# Fitting a helical minibinder to a Paenibacillus DNA-binding protein

The site on this Paenibacillus DNA-binding protein posed a problem of mixed chemistry. Nonpolar side chains lay beside lysines and exposed backbone, so a binder had to cover hydrophobic surface without leaving polar groups buried and unpaired.

Target sequence: MSTELDTYTEENQVNNSTYIDEMVKALEAYPPLLDVKHIMEILMVGENVAYQEMKSGKFPVMKVGKLMRVAKPFFAKYIIESSCGTE

Starting binder, 75 residues: MSVEEKIRIIREELRILDEEVGDSARADIEAVADAAEESVREGNFDNVVNFVARFFEDMAGPESSRRFRRRLAAA

Predicted structure:
Amino acid sequence: MSTELDTYTEENQVNNSTYIDEMVKALEAYPPLLDVKHIMEILMVGENVAYQEMKSGKFPVMKVGKLMRVAKPFFAKYIIESSCGTE
Amino acid sequence: MSVEEKIRIIREELRILDEEVGDSARADIEAVADAAEESVREGNFDNVVNFVARFFEDMAGPESSRRFRRRLAAA
Repeated sequence: MSTELDTYTEENQVNNSTYIDEMVKALEAYPPLLDVKHIMEILMVGENVAYQEMKSGKFPVMKVGKLMRVAKPFFAKYIIESSCGTE
Repeated sequence: MSVEEKIRIIREELRILDEEVGDSARADIEAVADAAEESVREGNFDNVVNFVARFFEDMAGPESSRRFRRRLAAA
């Protein structure tokens, strides 16, 4: 099973990069740095769940005051990887 | 190294990145620079370095990220 992931890595790196670019375009209405409210909207979850995702360590987050920020490319990558790894 | 010196280096490196990747990422780079400055002033330097280094890696590759980290490690 991991061999299929490894074999597909080169082609999927190209495909994932294209897919990530398409996800970033879909998020074009959002600012370059996303906050918890943006995460709530994009993932369609409540504030507590969005906050837990940002604290999870699954993607880089910058602390700015009492806010947490994530760059759109980081979040797009996370969404794609999470969606592709789950049915 | 002082907080002001840390911020100056971060902004300078991000300016170099802007020149390397062109206008398409300028808004992203400016947003990161402004947020990084505010966060460093609040004492989050290590978090900012890690975030910005990952940003460099994503935008311009691992060599750009290593250059950034080396510059800030000497600070």

All structures and outcomes came from computer modelling, and none was measured. Each trial altered the best binder so far, called the reference.

The binder's second helix ran from target Pro32 and Leu33 to the strand carrying Met62, Lys63 and Val64. Its third helix faced that strand, the adjoining Pro60 and Val61, and Phe74 on a target helix.

## Trial 1: alanine 35 to methionine

Ala35, in the binder's second helix, rested against target Met62. With methionine there, predicted affinity fell sharply relative to the reference. No reliable bound arrangement emerged, perhaps because the space beside Met62 was too tight for a long side chain.

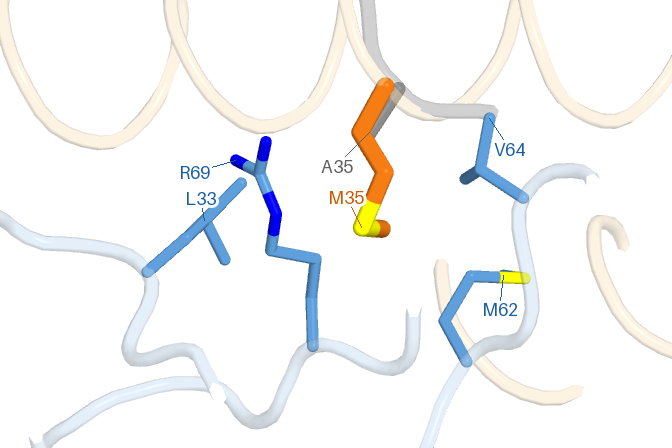
Alanine 35 to methionine near target Leu33, Met62, Val64 and Arg69, with the old side chain gray, the new one orange and target residues blue. Here and below, any dashes link polar atoms that lie close in one sampled model; the description keeps to bonds found in a majority of the models.

## Trial 2: serine 39 to methionine, phenylalanine 51 to isoleucine, aspartate 58 to tyrosine

Binder Ser39, in the second helix, touched target Met62 and hydrogen-bonded to the Lys63 backbone. In the third helix, Phe51 covered target Pro60, Val61, Met62 and Phe74, while Asp58 met Phe74.

The variant probably bound much worse, according to the prediction. Its placement was uncertain. Losing the serine hydroxyl or the broad aromatic ring could have mattered, but the substitutions were not separated.

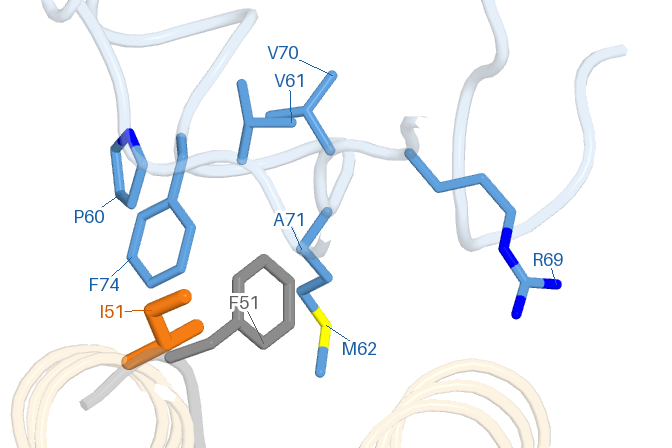
Phenylalanine 51 to isoleucine among target Pro60, Val61, Met62 and Phe74.

## Trial 3: glutamate 38 to arginine, glutamate 42 to lysine, valine 48 to histidine

The binder's second helix met target Val64 through Glu38 and hydrogen-bonded to the Gly65 backbone through Glu42. Third-helix Val48 touched target Met62.

Far weaker binding than the reference was expected. The model could not dock the variant convincingly. Reversing charges near target Lys63 and putting a polar ring against Met62 were both plausible causes.

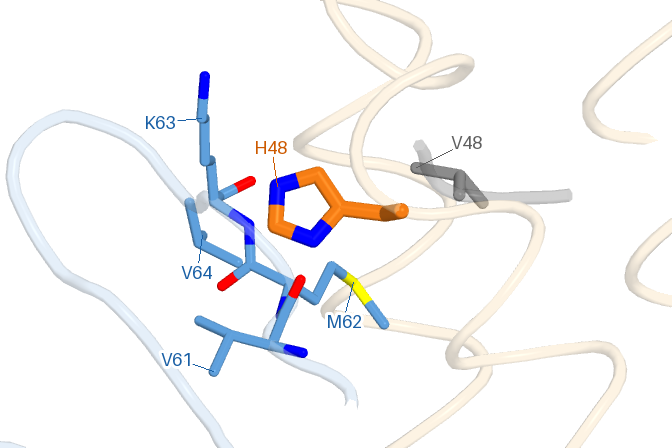
Valine 48 to histidine, overlaid on the earlier design's pose, beside target Val61, Met62, Lys63 and Val64.

## Trial 4: serine 39 to arginine, glutamate 42 to glutamine, valine 48 to alanine

Binder Ser39 and Glu42 hydrogen-bonded to the target backbone at Lys63 and Gly65, respectively, and Val48 lay against Met62. Computed affinity dropped steeply, with no dependable complex to inspect. Arginine may have crowded the strand, or alanine may have left a gap.

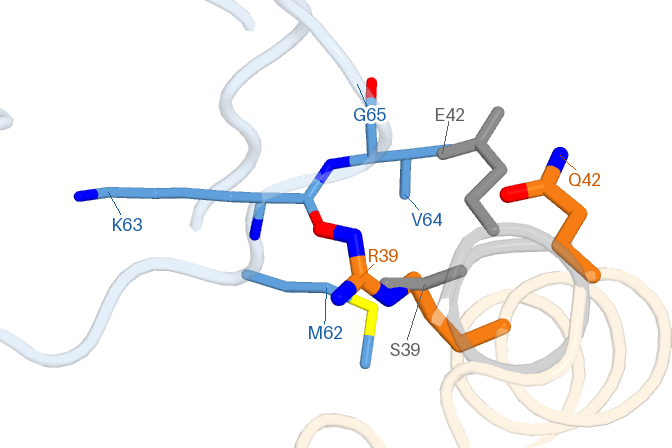
Serine 39 to arginine and glutamate 42 to glutamine along target Met62, Lys63, Val64 and Gly65.

## Trial 5: aspartate 28 to glutamine

Asp28, early in the binder's second helix, touched target Pro32. The glutamine variant was predicted to bind better and became the reference.

Gln28 kept that contact, hydrogen-bonded to the Pro32 backbone and reached target Pro73. Its longer side chain probably brought an amide donor within range of a backbone carbonyl, which aspartate's carboxylate could not satisfy.

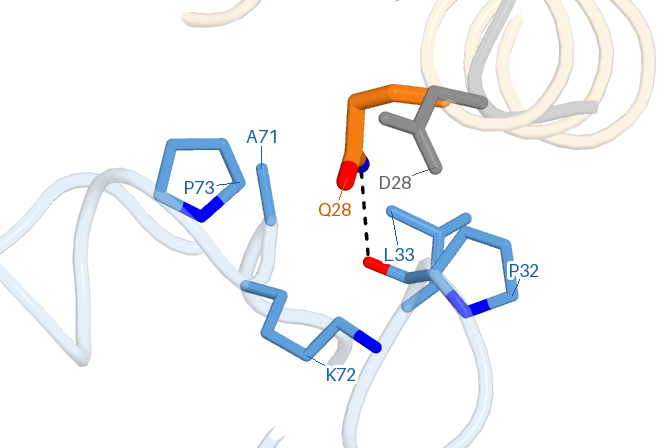
Aspartate 28 to glutamine near target Pro32, Leu33 and Pro73.

## Trial 6: isoleucine 16 to glutamate, alanine 27 to glutamate, phenylalanine 51 to tyrosine

Ile16, in the binder's first helix, had no lasting target contact, and second-helix Ala27 grazed target Pro32. Phe51 covered target Pro60 through Met62 and Phe74. Weaker binding than the reference was expected.

Binder Glu16 stayed clear of the target, and Glu27 settled against Pro32. Tyr51 kept the ring contacts, added target Val70 and hydrogen-bonded to the Ala71 backbone. These gains did not explain the decline.

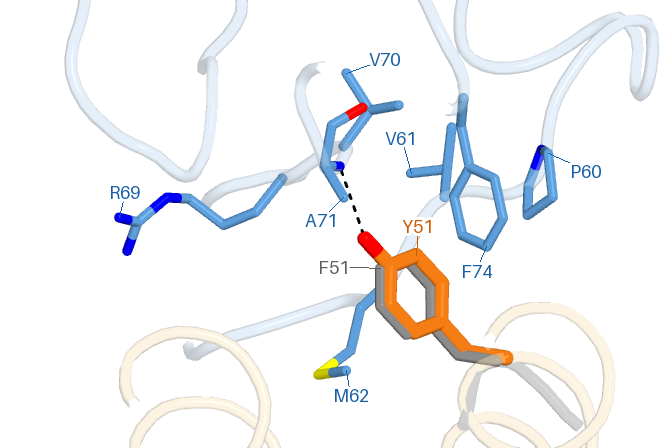
Phenylalanine 51 to tyrosine with target Pro60, Met62, Val70, Ala71 and Phe74.

## Trial 7: phenylalanine 51 to tyrosine

This trial changed only the binder's ring against target Pro60, Val61, Met62 and Phe74. Predicted affinity decreased relative to the reference.

Tyr51 preserved those contacts and again bonded to the target's Ala71 backbone. In this background, that bond may not have repaid the cost of stripping water from the hydroxyl.

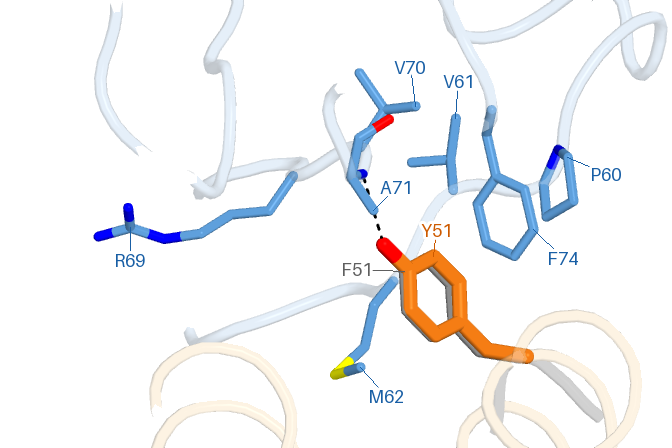
Phenylalanine 51 to tyrosine beside target Val61, Met62, Ala71 and Phe74.

## Trial 8: glutamine 28 to asparagine

Binder Gln28 touched target Pro32 and Pro73 and hydrogen-bonded to the Pro32 backbone. The asparagine variant probably bound worse, by the model's estimate.

Asn28 retained only the packing against Pro32, as aspartate had. An amide alone was apparently insufficient without glutamine's extra methylene.

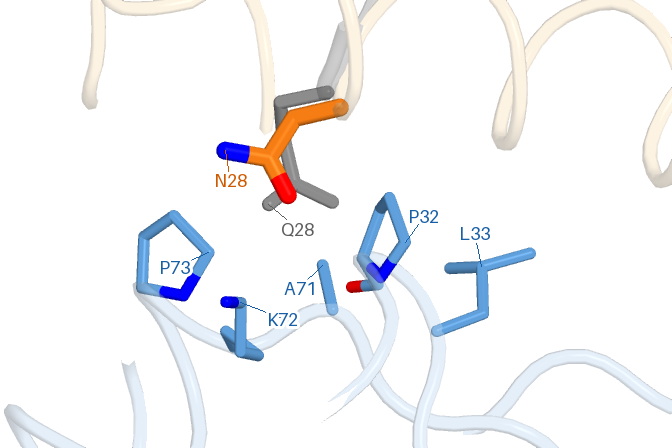
Glutamine 28 to asparagine near target Pro32, Lys72 and Pro73.

## Trial 9: glutamate 38 to serine, glutamate 42 to serine

Binder Glu38 lay against target Val64, and Glu42 bonded to the Gly65 backbone. The variant was expected to bind far more weakly than the reference.

Both serines only brushed the target, and the Gly65 bond disappeared. Binder Ser39 picked up target Val64, and Asn44 touched Lys63 and bonded to its backbone, evidently without compensating. The glutamates' reach, charge or helix-forming tendency may have been needed.

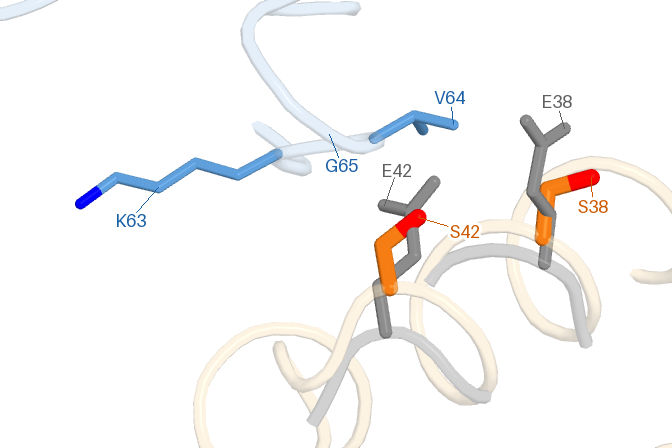
Glutamates 38 and 42 to serine beside target Lys63, Val64 and Gly65.

## Trial 10: glutamate 38 to aspartate, arginine 54 to tyrosine

Binder Glu38 met target Val64, while third-helix Arg54 touched Pro60. Computed affinity fell far below that of the reference.

Asp38 scarcely reached Val64, although Tyr54 contacted both Pro60 and Phe74. Binder Val48 lost target Met62, and Asp58 lost a salt bridge it had made with target Lys77 in the reference. Either substitution might have shifted the helices.

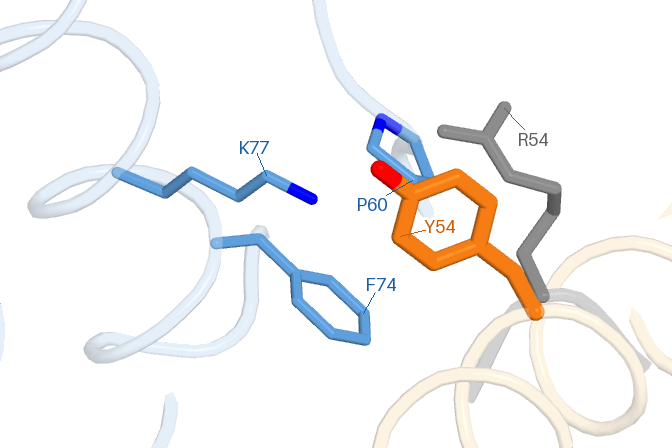
Arginine 54 to tyrosine near target Pro60, Phe74 and Lys77.

## Trial 11: asparagine 47 to lysine, aspartate 58 to serine

In the binder's third helix, Asn47 hydrogen-bonded to the target backbone at Val61 and Lys63. Asp58 touched target Phe74 and paired with Lys77. The prediction was that this variant bound much worse.

Lys47 made no persistent contact, and Ser58 kept only Phe74. Polar links had gone at both ends of the helix, a likely but inseparable pair of costs.

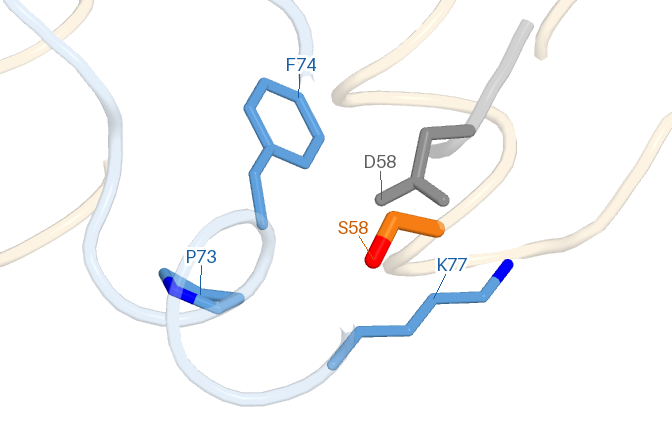
Aspartate 58 to serine beside target Pro73, Phe74 and Lys77.

## Trial 12: serine 24 to lysine, phenylalanine 51 to tyrosine, aspartate 58 to leucine

Ser24, in the binder's second helix, had no regular target partner. Phe51 covered target Pro60 through Met62 and Phe74, and Asp58 contacted Phe74 and Lys77. Stronger binding was expected, and all three substitutions entered the reference.

Binder Lys24 remained uninvolved, while Tyr51 added its bond to the target's Ala71 backbone. Leu58 gave up the salt bridge but lay against target Pro73 and Phe74, and Arg54 also reached Phe74. Binder Ala35 lost target Met62, and Asn47 lost its backbone bonds.

Leucine plausibly suited the proline and aromatic ring better than a carboxylate. Since tyrosine alone had been unfavorable, the gain seemed to depend on its companions, though neither was tested singly.

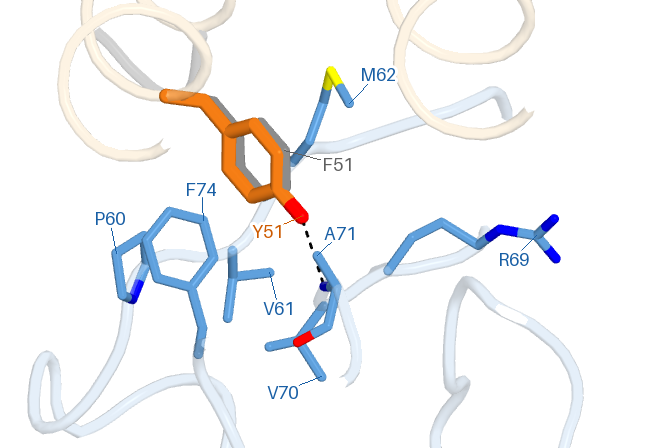
Phenylalanine 51 to tyrosine amid target Pro60, Met62, Ala71 and Phe74.

## Trial 13: alanine 31 to methionine, arginine 54 to tyrosine, leucine 58 to lysine

Ala31, in the binder's second helix, sat against target Pro32 and Leu33. Arg54 touched target Pro60 and Phe74, and Leu58 touched Pro73 and Phe74.

Predicted affinity decreased greatly, and no trustworthy binding mode was found. Added bulk at binder positions 31 or 54, or positive charge near target Lys77, could have been responsible.

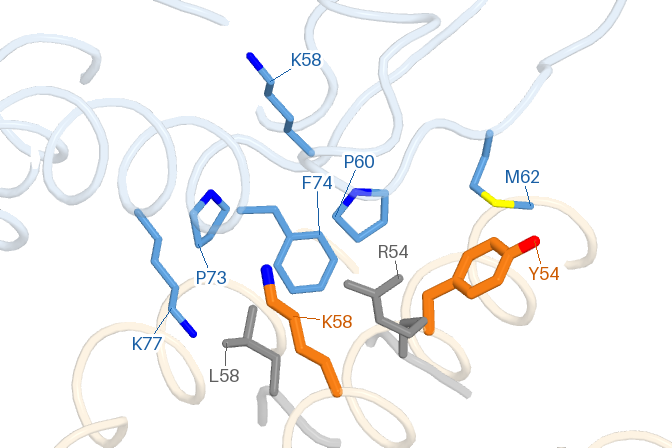
Arginine 54 to tyrosine and leucine 58 to lysine near target Pro60, Pro73, Phe74 and Lys77.

## Trial 14: arginine 54 to glutamine

Binder Arg54 spanned target Pro60 and Phe74. The glutamine variant was modelled as binding about equally well, so arginine stayed.

Gln54 preserved the same contacts, suggesting that a flexible side chain mattered more here than positive charge.

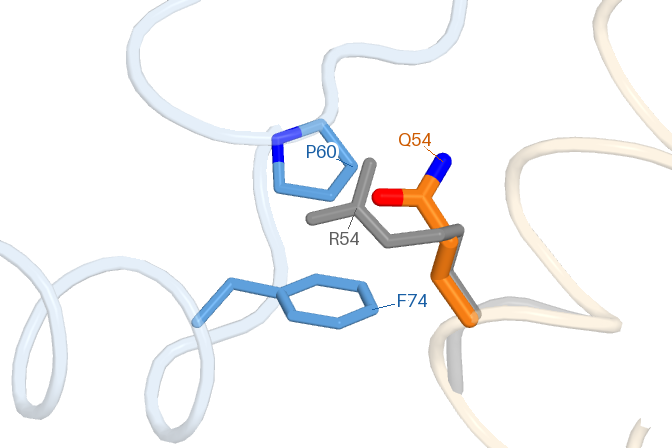
Arginine 54 to glutamine against target Pro60 and Phe74.

## Trial 15: glutamate 5 to lysine, aspartate 18 to leucine

Glu5 and Asp18, in the binder's first helix, made no sustained target contact. The variant was expected to bind more strongly and became the reference.

Neither new residue engaged the target, but binder Asn47 regained its bond to the Val61 backbone. Direct contacts did not explain the gain, which might have reflected helix stability or overall charge.

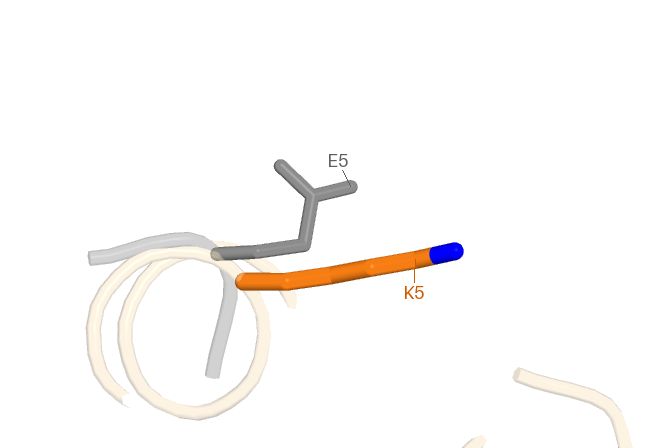
Glutamate 5 to lysine, with no target residue close enough to be drawn.

## Trial 16: asparagine 44 to aspartate, methionine 59 to isoleucine

At opposite ends of the binder's third helix, Asn44 brushed target Lys63 and Met59 brushed Pro73. Computed affinity decreased relative to the reference.

Asp44 still only grazed Lys63, and Ile59 lost contact. Binder Asn47 also lost its bond to target Val61, and Val48 left Met62, suggesting that these peripheral changes disturbed the helix's seating.

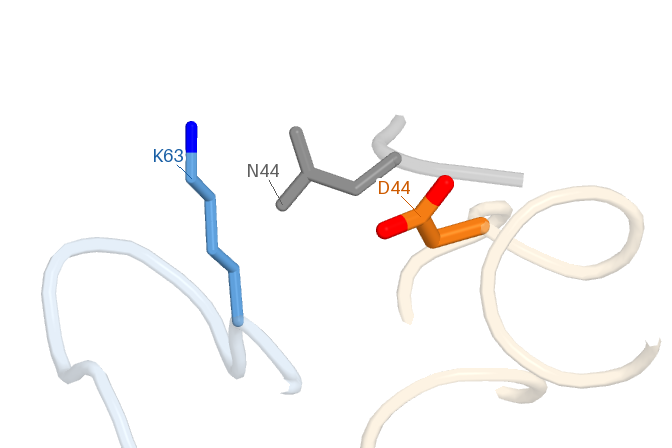
Asparagine 44 to aspartate beside target Lys63.

## The resulting design

The best design came from trial 15 and carried Lys5, Leu18, Lys24, Gln28, Tyr51 and Leu58. It had a confidently modelled interface and was predicted to bind far better than the starting binder.

Final sequence: MSVEKKIRIIREELRILLEEVGDKARAQIEAVADAAEESVREGNFDNVVNYVARFFELMAGPESSRRFRRRLAAA

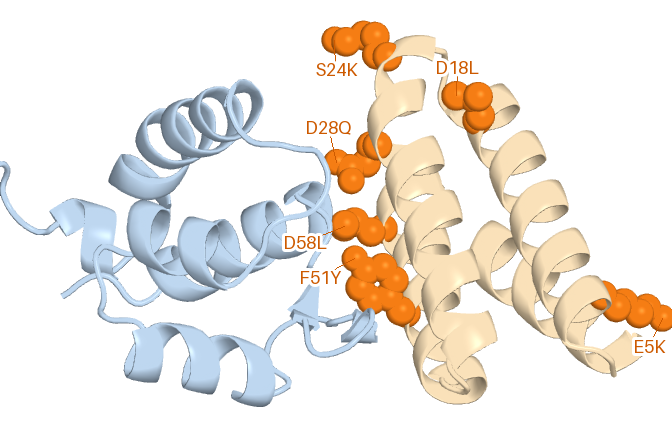
The final complex, with the target pale blue, the binder pale orange and side chains differing from the start as orange spheres.

## What the target wanted from a binder

The predictions favored a continuous, largely nonpolar cover from the third helix. Binder Val48 met target Met62, an aromatic ring at 51 spanned Pro60 through Met62 and Phe74, Phe55 met Ala71 and Phe74, and Leu58 met Pro73 and Phe74. Tyrosine at 51 was favored only alongside Lys24 and Leu58, while position 54 accepted arginine or glutamine.

Around that patch, they favored polar side chains of the right length to bond with target backbone: Gln28 to Pro32, Ser39 to Lys63, Glu42 to Gly65 and Asn47 to Val61. Small Ala31 fitted against target Pro32 and Leu33, and long Glu38 reached Val64.

The clearest things to avoid were methionine at binder position 35 and shorter side chains at 28. Variants that shortened 38 or 42, enlarged 31 or 39, replaced Val48 or Asn47, or put tyrosine at 54 also fared poorly in the predictions, although always with other substitutions present.